Redesigning an antibody Fv against a Lentisphaerota glycogen-binding domain

A tryptophan on one of the target's strands was the site's most distinctive residue, a broad aromatic surface among aliphatic side chains and polar loops. The target was an AMP-activated protein kinase glycogen-binding domain-containing protein from a Lentisphaerota bacterium, possibly just one domain of it. All structures and outcomes here came from computation, and none was measured.

Target sequence: MTILDAKQQKPKRKRITFGIQTDHGSEVFVTGTFNDWDSRRKALRDKKGTGEYAATLLLPAGRHEYKFVVNGNWVIDPANSAWTANEHGSLNSVLAVEQ

Starting Fv: VH: EVQLQQSGPELVKPGASVKMSCKASGYTFIIYYIHWVKQKPGQGLEWIGYILPVIDLTKYNEKFKGKATLTSDKSSSTAYMELSSLTSEDSAVYYCARNITLDYWGQGTLVTVSA VL: DIVMTQSPATLSVTPGDRVSLSCRASQSISNYVHWYRQKSHESPRLLIKYASESMSGIPSRFSGSGSGSDFTLSINSVEPEDVGVYYCQNSYKMRFTFGSGTKLEIK

Backbone model:
């Protein structure tokens, strides 16, 4: 495999759906290692108006850490029992994406 | 609208315990921290601790370990603080407040410890 | 523990004055500082979060600045309703400490 072949091959990505139930009319984002913790990059939508916010991202295989940003507030995923402490003294949710 | 409604004033004797409540409404209770803050009459604010209800995670100011116990009831969206072995130094207004940035506050619970 | 030192302890001013309230942390805390105003017989109210982010509904005369260990709350034209005690509070590394407060009075 040449250097050019390695540059042209990208990690396979999987469709991962993030969801959170919160108040109708909220501004909801997902942020994490996959978007360099950009708190406003990926918005979740409440398509049915029921407070069920969701978005789908294409993520490479591996371990990802993330949080939701709900009305500017950084919170863990209440539907995900996997979490870890971070260097800031708070918690991140943990997701493992398999090949 | 977000509201934190605290329980009423308490008049208690030294050595007793008191348990106060902070009922949340207008938002998703379990995903936001609830902090507790002490203010003695005419004095400043002192952080007691927090609880994150979704996982019942607590953290205490070292000064209040053994004095304060924080709990929550997810089904009633209510946070609780119990103060034990009360002395006159515990006479204060106690606030609950929401989130990392304490963006909403309850009205306070006055505790008076009197012999 | 991170000590938050506020100065002055009391500030007596005339309406229309520009004022600055100082808050110093005992170590660098980046921008993890928040400012509250407490009016007499009321709960505290969050004015500024993360050093300089104004909360919705806060008059534009309030602004926050600073980073690291030195922070300032500015009121560019004090009004009579601004009377109260102003607290800074650190949240660095999920550790929470309040300053002792600055009491703002109208002459």
């Amino acid at each position: 495999m040449t250097i050019l072949d390695a540059k042209q091959q990208k990690p396979k990505r999987k469709r991962i759906t993030f969801g959170i139930q919160t108040d109708h009319g909220s501004e909801v984002f997902v942020t994490g290692t996959f978007n360099d913790w950009d708190s406003r990059r990926k918005a979740l939508r409440d398509k049915k108006g029921t407070g069920e916010y969701a978005a789908t991202l294409l993520l490479p295989a591996g371990r990802h850490e993330y949080k939701f940003v709900v009305n500017g507030n950084w919170v863990i995923d209440p539907a995900n029992s996997a979490w870890t402490a971070n260097e800031h003294g708070s918690l991140n949710s943990v997701l493992a994406v398999e090949q | 609208e977000v509201q934190l409604q605290q329980s009423g004033p308490e008049l208690v004797k030294p050595g007793a315990s008191v348990k106060m409540s902070c009922k949340a409404s207008g938002y998703t209770f379990i995903i936001y921290y609830i902090h507790w803050v002490k203010q003695k009459p005419g004095q400043g604010l002192e952080w007691i601790g927090y609880i994150l209800p979704v996982i019942d995670l607590t953290k205490y100011n070292e000064k209040f370990k053994g004095k304060a116990t924080l709990t929550s009831d997810k089904s009633s969206s209510t946070a609780y603080m119990e103060l034990s072995s009360l002395t006159s130094e515990d006479s204060a207004v106690y606030y609950c407040a929401r989130n990392i940035t304490l963006d909403y506050w309850g009205q306070g619970t006055l505790v008076t410890v009197s012999a | 523990d991170i000590v938050m030192t506020q100065s002055p302890a009391t500030l007596s001013v005339t309406p229309g004055d520009r004022v600055s309230l100082s808050c110093r942390a005992s170590q660098s805390i980046s921008n993890y500082v928040h400012w509250y105003r407490q009016k007499s017989h009321e709960s505290p109210r969050l004015l500024i979060k993360y050093a300089s982010e104004s909360m919705s509904g806060i008059p534009s005369r309030f602004s926050g600045s600073g980073s690291g260990s030195d922070f300032t709350l500015s009121i560019n034209s004090v009004e009579p309703e601004d009377v109260g005690v102003y607290y800074c509070q650190n949240s660095y590394k999920m550790r929470f400490t309040f300053g002792s407060g600055t009491k703002l009075e109208i002459k």

Numbering is sequential along each chain. HC and LC mark the binder's heavy and light chains, and residues without either label belong to the target.

Initially, HC Ile31, Val54, Ile55 and Leu57 covered the hydrophobic stretch formed by Val75, Ile76, Pro78, Trp83 and Leu91. HC Thr28 hydrogen-bonded to Thr22, while HC Tyr32 and Asn99 met Asn73. LC Lys93 and Met94 lay along Glu87 to Ser90. This design was the first running best.

1. In the computational screen, LC K93Y was predicted to weaken binding greatly. In CDR-L3, the lysine had hydrogen-bonded to the Glu87 backbone and rested against His88. With tyrosine, the complex could not be modelled reliably. A rigid ring may have been unable to follow the flexible lysine's path.

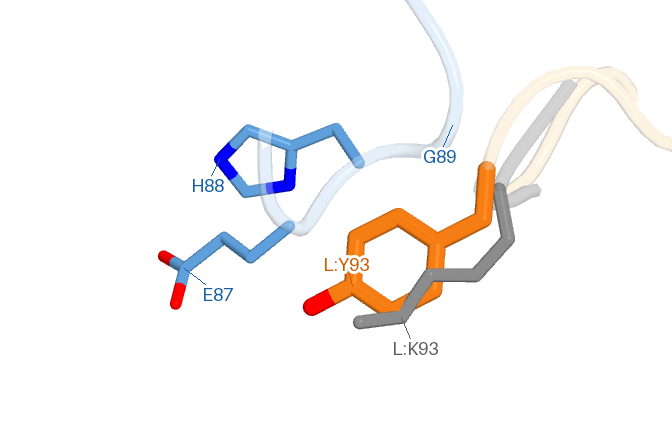
LC K93Y laid onto the earlier pose near Glu87, His88 and Gly89, with the old side chain gray, the new one orange and target residues blue. The close-ups each come from a single predicted structure, whose polar contacts are dashed; the discussion ignores those that don't recur across predictions.

2. The calculations indicated that HC R98M was roughly neutral toward complex formation. This CDR-H3 arginine had only grazed Asn73, and methionine made no lasting contact, so the charge apparently contributed little. The arginine stayed.

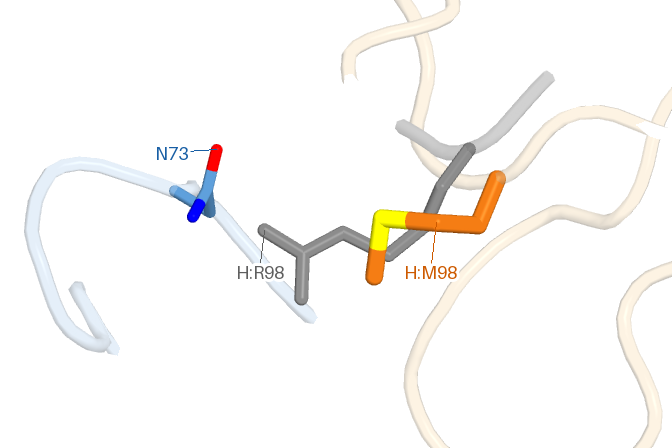
HC R98M beside Asn73.

3. The LC R95T variant's predicted affinity sank below the running best. Neither residue held a steady contact from this CDR-L3 position, so the contacts did not explain the loss.

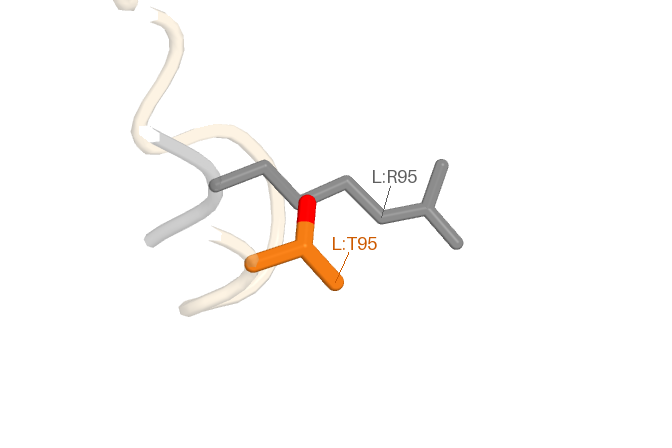
LC R95T, with no target residue close enough to draw.

4. Together, HC Y27W, I31L and I100Q were expected to strengthen the complex, and this variant became the running best. In CDR-H1, HC Leu31 kept the Val75 and Pro78 contacts and also reached Ile20, while HC Trp27 only brushed Asp23, as tyrosine had. In CDR-H3, HC Gln100 just reached Trp74, whereas isoleucine had made no steady contact. Leucine's wider hydrophobic coverage was a plausible cause, but no change was tested alone.

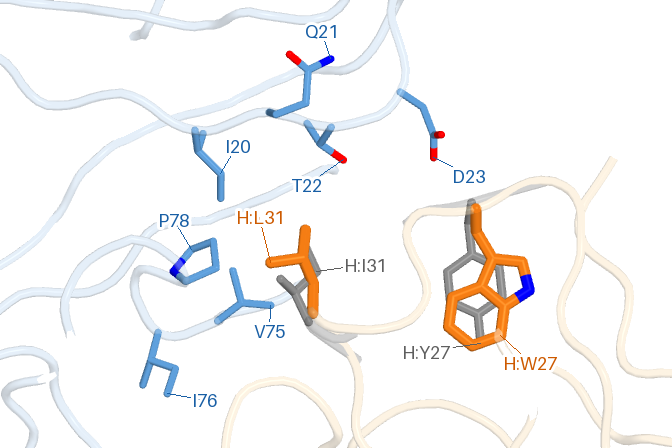
HC I31L and Y27W near Ile20, Asp23, Val75 and Pro78.

5. Following HC T28H, the binder was predicted to bind more weakly. The CDR-H1 threonine's hydrogen bond to Thr22 gave way to histidine lying against Thr22 and Asp23. That contact seemingly did not repay the lost bond.

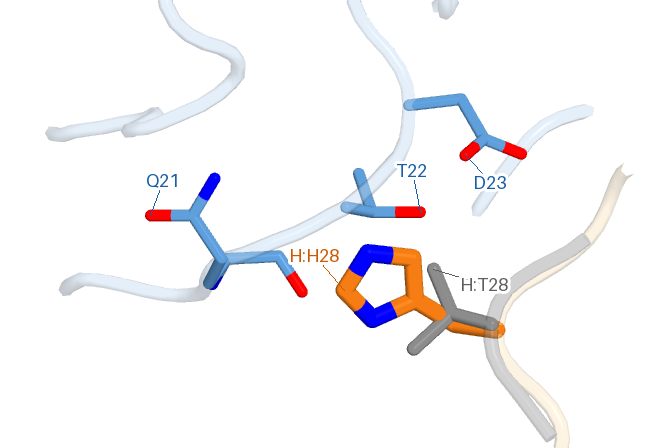
HC T28H beside Gln21, Thr22 and Asp23.

6. The screen predicted that HC I30Y would leave binding about unchanged. The CDR-H1 isoleucine had skimmed Pro78, and tyrosine settled against it. Aromatic rings often pair well with proline, but the closer contact brought no clear benefit and was not kept.

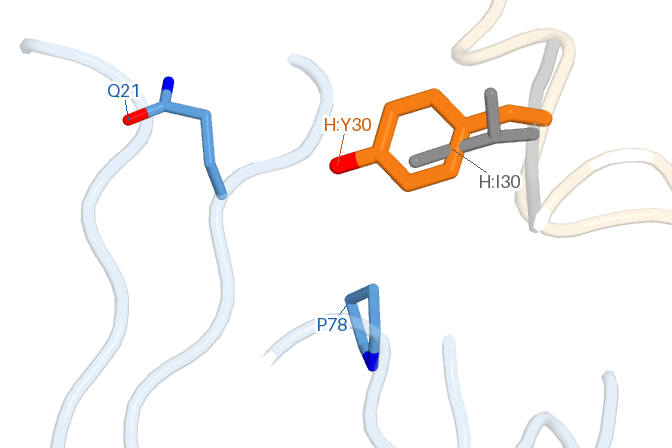
HC I30Y near Gln21 and Pro78.

7. The calculations indicated that HC L31F, Y33L and L57R strongly disfavored complex formation. HC Leu31 had sat against Ile20, Val75 and Pro78, HC Tyr33 had grazed Ser90 and Leu91, and HC Leu57 in CDR-H2 had contacted Leu91. No dependable pose emerged. Crowding by phenylalanine, loss of the tyrosine or a charge beside Leu91 could each have contributed.

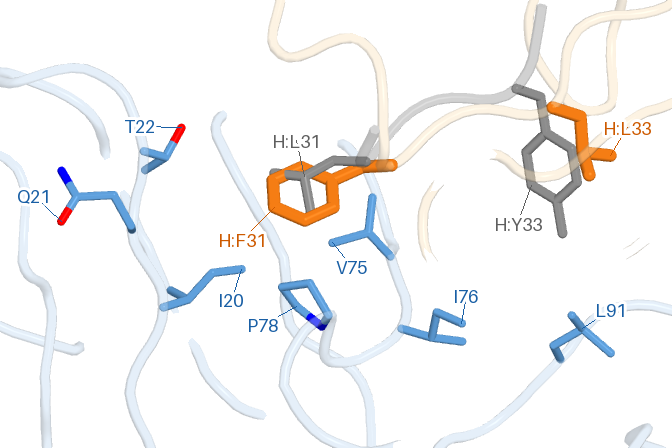
HC L31F and Y33L near Ile20, Val75, Pro78 and Leu91.

8. With HC I30L, L31F and D103F, predicted affinity fell far below the running best. HC Ile30 and the CDR-H3 residue Asp103 had made only marginal contacts, with Pro78 and Asn73 respectively. Again the placement was uncertain. Sharing L31F with the previous variant cast suspicion on that ring, without proving it responsible.

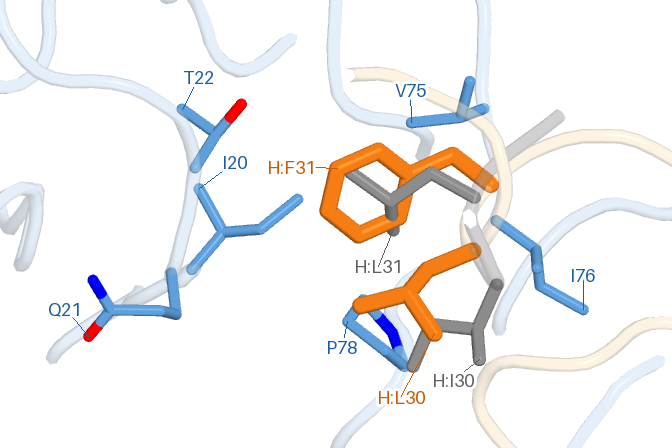
HC L31F and I30L near Ile20, Val75 and Pro78.

9. HC Y32F was expected to leave the complex essentially unchanged. Phenylalanine lay against Asn73 just as the CDR-H1 tyrosine had, suggesting that the ring mattered more than its hydroxyl. Tyrosine was retained.

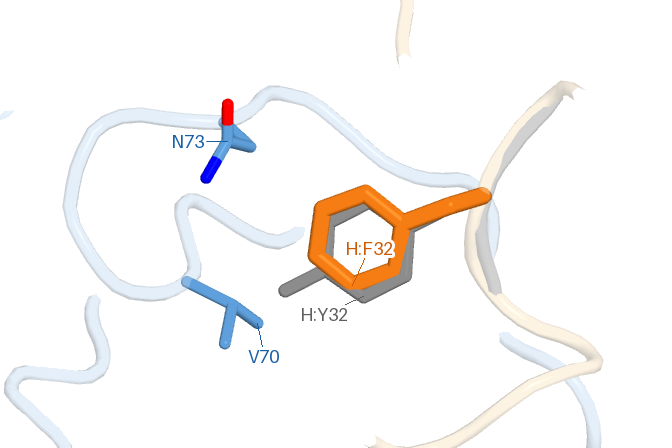
HC Y32F beside Val70 and Asn73.

10. Following HC W27Y, L31I and Q100T, the binder was predicted to bind far more weakly. These changes replaced the leucine against Ile20, Val75 and Pro78 and the residues brushing Asp23 and Trp74, and left no trustworthy pose. The variant differed from the starting design only by threonine at HC position 100, hinting that this peripheral position mattered too.

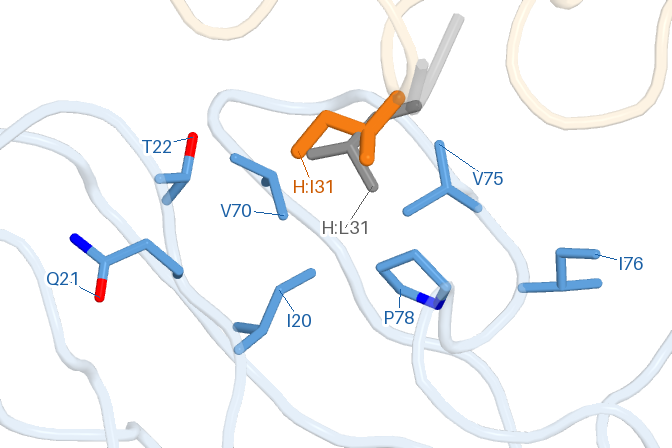
HC L31I near Ile20, Val75 and Pro78.

11. Screened again, now on the updated running best, LC K93Y was predicted to weaken binding sharply. The lysine had still been bonded to the Glu87 backbone, and tyrosine again gave no reliable complex. The HC changes had evidently not made the ring acceptable.

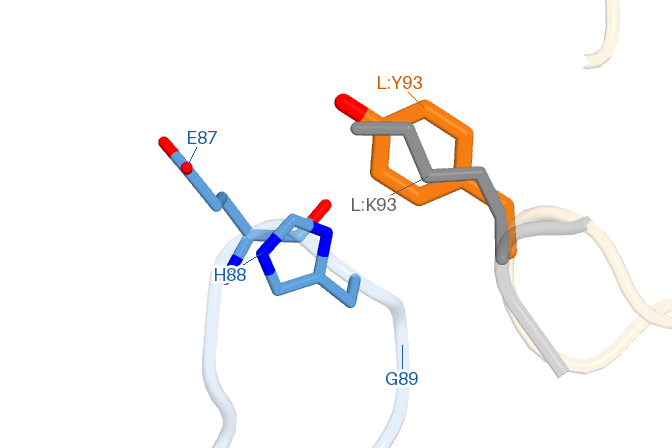
LC K93Y laid onto the earlier design's pose near Glu87, His88 and Gly89.

12. The calculations indicated that HC Y32H strongly disfavored complex formation. Tyrosine had rested on Asn73, whereas the histidine variant could not be placed with confidence. Since phenylalanine was tolerated, this position probably needed a larger, less polar ring than imidazole.

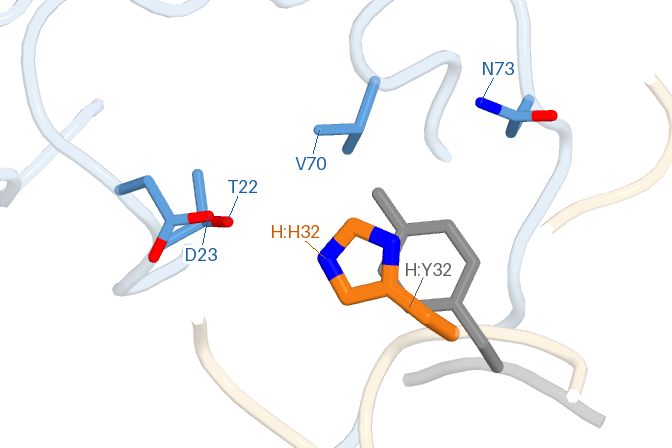
HC Y32H near Thr22, Asp23, Val70 and Asn73.

13. The LC M94Q variant's predicted affinity dropped far below the running best. Methionine had lain across Gly89 and Ser90, but glutamine kept only Gly89. Neighboring LC Lys93 also lost its bond to Glu87, although HC Tyr32 gained one to Asn73. The nonpolar methionine may have helped seat CDR-L3 as a whole.

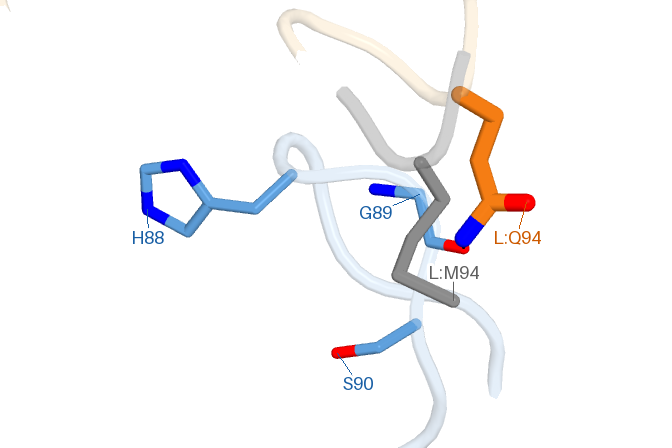
LC M94Q beside His88, Gly89 and Ser90.

14. HC I55P was expected to strengthen the complex, and it was carried forward. The CDR-H2 isoleucine had contacted Ile76 and Trp83. Proline met Trp83 and Leu91, while HC Val54 lost its Ile76 contact. Proline's ring suits a tryptophan surface and may also have stiffened the loop. Other models of this design showed it against Ile76, so its exact partners were uncertain.

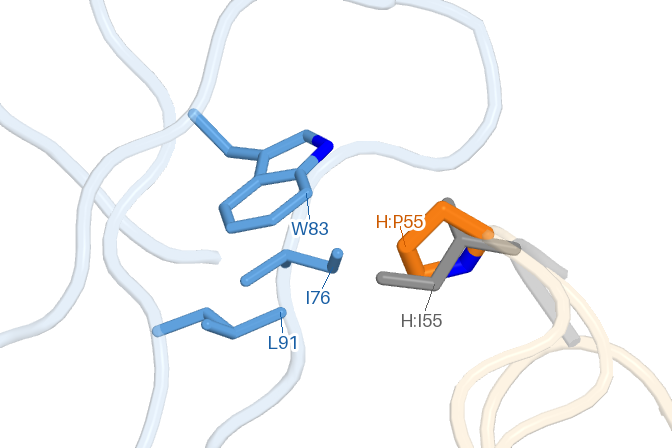
HC I55P among Ile76, Trp83 and Leu91.

15. Following HC G26R, the binder was predicted to bind much more strongly, making this the running best. Glycine had grazed Asp23, and arginine made no steady contact at all. Instead, HC Trp27 settled against Gln21, Thr22 and Asp23, while HC Thr28 gave up its hydrogen bonds to Thr22 and Asp23. Replacing the flexible glycine probably reshaped CDR-H1, bringing the large indole into use.

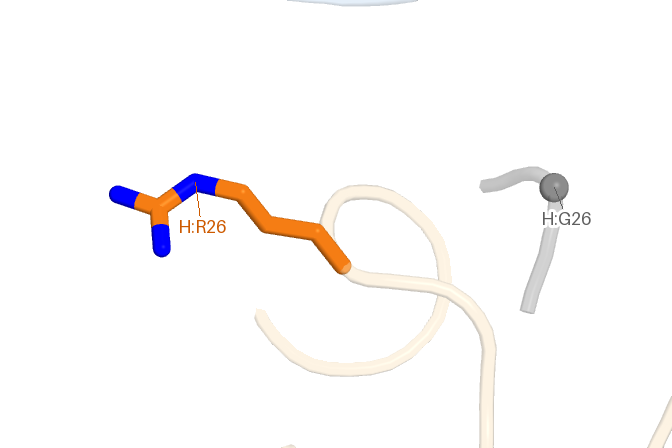
HC G26R, with the old binder laid onto the new pose and no target residue close enough to draw.

16. In the screen, HC Y33F was predicted to weaken binding greatly. The CDR-H1 tyrosine had lightly touched Ser90 and Leu91, and phenylalanine sat more firmly against Leu91. Ile76 exchanged its contact with HC Pro55 for one with HC Leu52. These shifts hardly explained so large a loss, though the hydroxyl may have helped organize the loops.

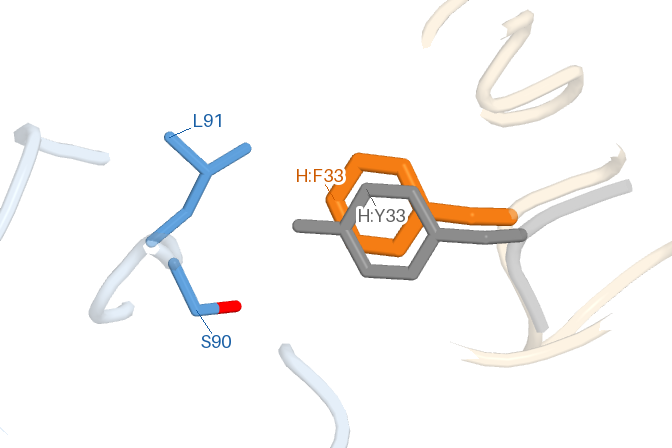
HC Y33F beside Ser90 and Leu91.

17. The calculations indicated that HC L52P with LC K49R and K93Q strongly disfavored complex formation. LC Gln93 preserved the lysine's contacts with Glu87 and His88. In the framework, LC Arg49 turned a faint Asn73 contact into hydrogen bonds with Asn73 and the Asn71 backbone. However, HC Pro52 lost leucine's light contacts with Ile76 and Leu91, HC Val54 left Pro78, and HC Pro55 left Ile76. Distortion of CDR-H2 was a plausible cause, though it was not isolated.

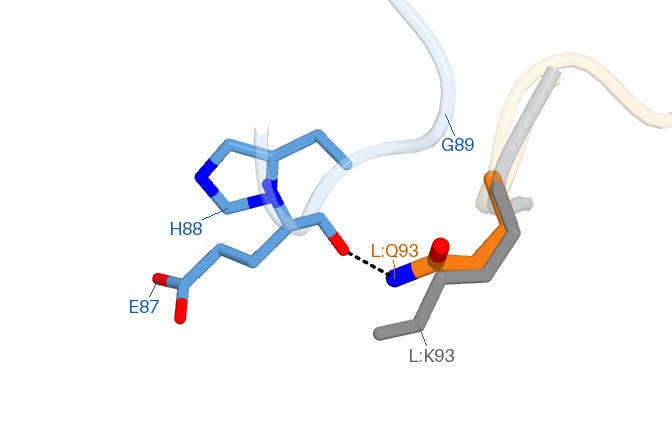
LC K93Q beside Glu87, His88 and Gly89.

18. With HC Y32F, L52Q and D103G, predicted affinity sank far below the running best. HC Phe32 kept the contacts with Asn73 and Val75, HC Gln52 still brushed Ile76 and Leu91, and HC Gly103 lost a faint Asn73 contact. HC Pro55 gained Leu91. The contacts explained little, but Y32F had been neutral in an earlier background, which pointed toward the other changes.

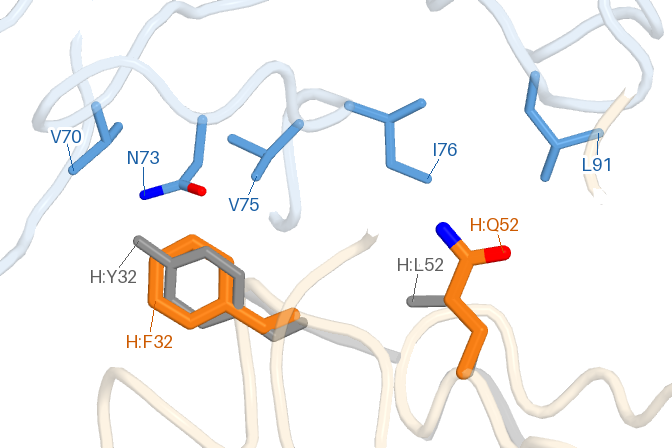
HC Y32F and L52Q near Asn73, Val75, Ile76 and Leu91.

The best design overall was variant 15, carrying HC G26R, Y27W, I31L, I55P and I100Q with an unchanged LC. It was predicted to bind far better than the starting design, with a confidently modelled interface.

Final Fv: VH: EVQLQQSGPELVKPGASVKMSCKASRWTFILYYIHWVKQKPGQGLEWIGYILPVPDLTKYNEKFKGKATLTSDKSSSTAYMELSSLTSEDSAVYYCARNQTLDYWGQGTLVTVSA VL: DIVMTQSPATLSVTPGDRVSLSCRASQSISNYVHWYRQKSHESPRLLIKYASESMSGIPSRFSGSGSGSDFTLSINSVEPEDVGVYYCQNSYKMRFTFGSGTKLEIK

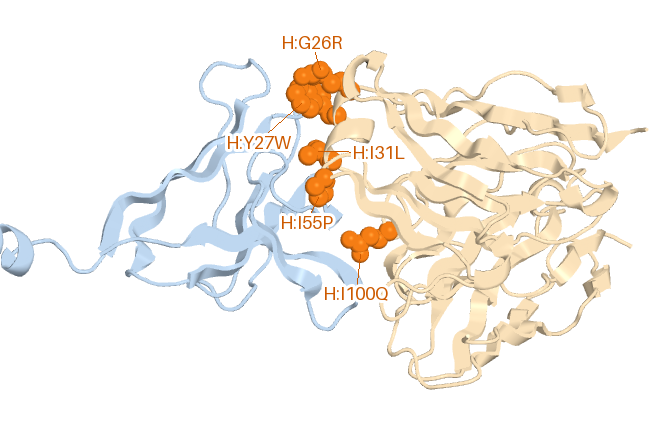
The whole final complex, with the target pale blue, the binder pale orange and side chains that differ from the start as orange spheres.

For this target, the predictions favored compact nonpolar side chains over the hydrophobic stretch: HC Leu31 on Ile20, Val75 and Pro78, HC Ile30 and Val54 on Pro78, HC Pro55 on Ile76 and Trp83, and HC Leu57 on Trp83. Along Gln21 to Asp23 they favored HC Trp27, supported indirectly by HC Arg26. Asn73 was served by a six-membered aromatic ring at HC position 32 and a hydrogen bond from HC Asn99. The stretch from Glu87 to Ser90 suited a flexible hydrogen-bond donor at LC position 93 beside LC Met94.

The predictions argued against LC K93Y, M94Q and R95T, and against HC Y32H, Y33F and, in the earlier loop arrangement, T28H. HC L31F and replacements of HC Leu52 also looked risky, although they appeared only in combinations. Residues with little direct contact could matter greatly, and extra contacts alone did not ensure better predicted binding.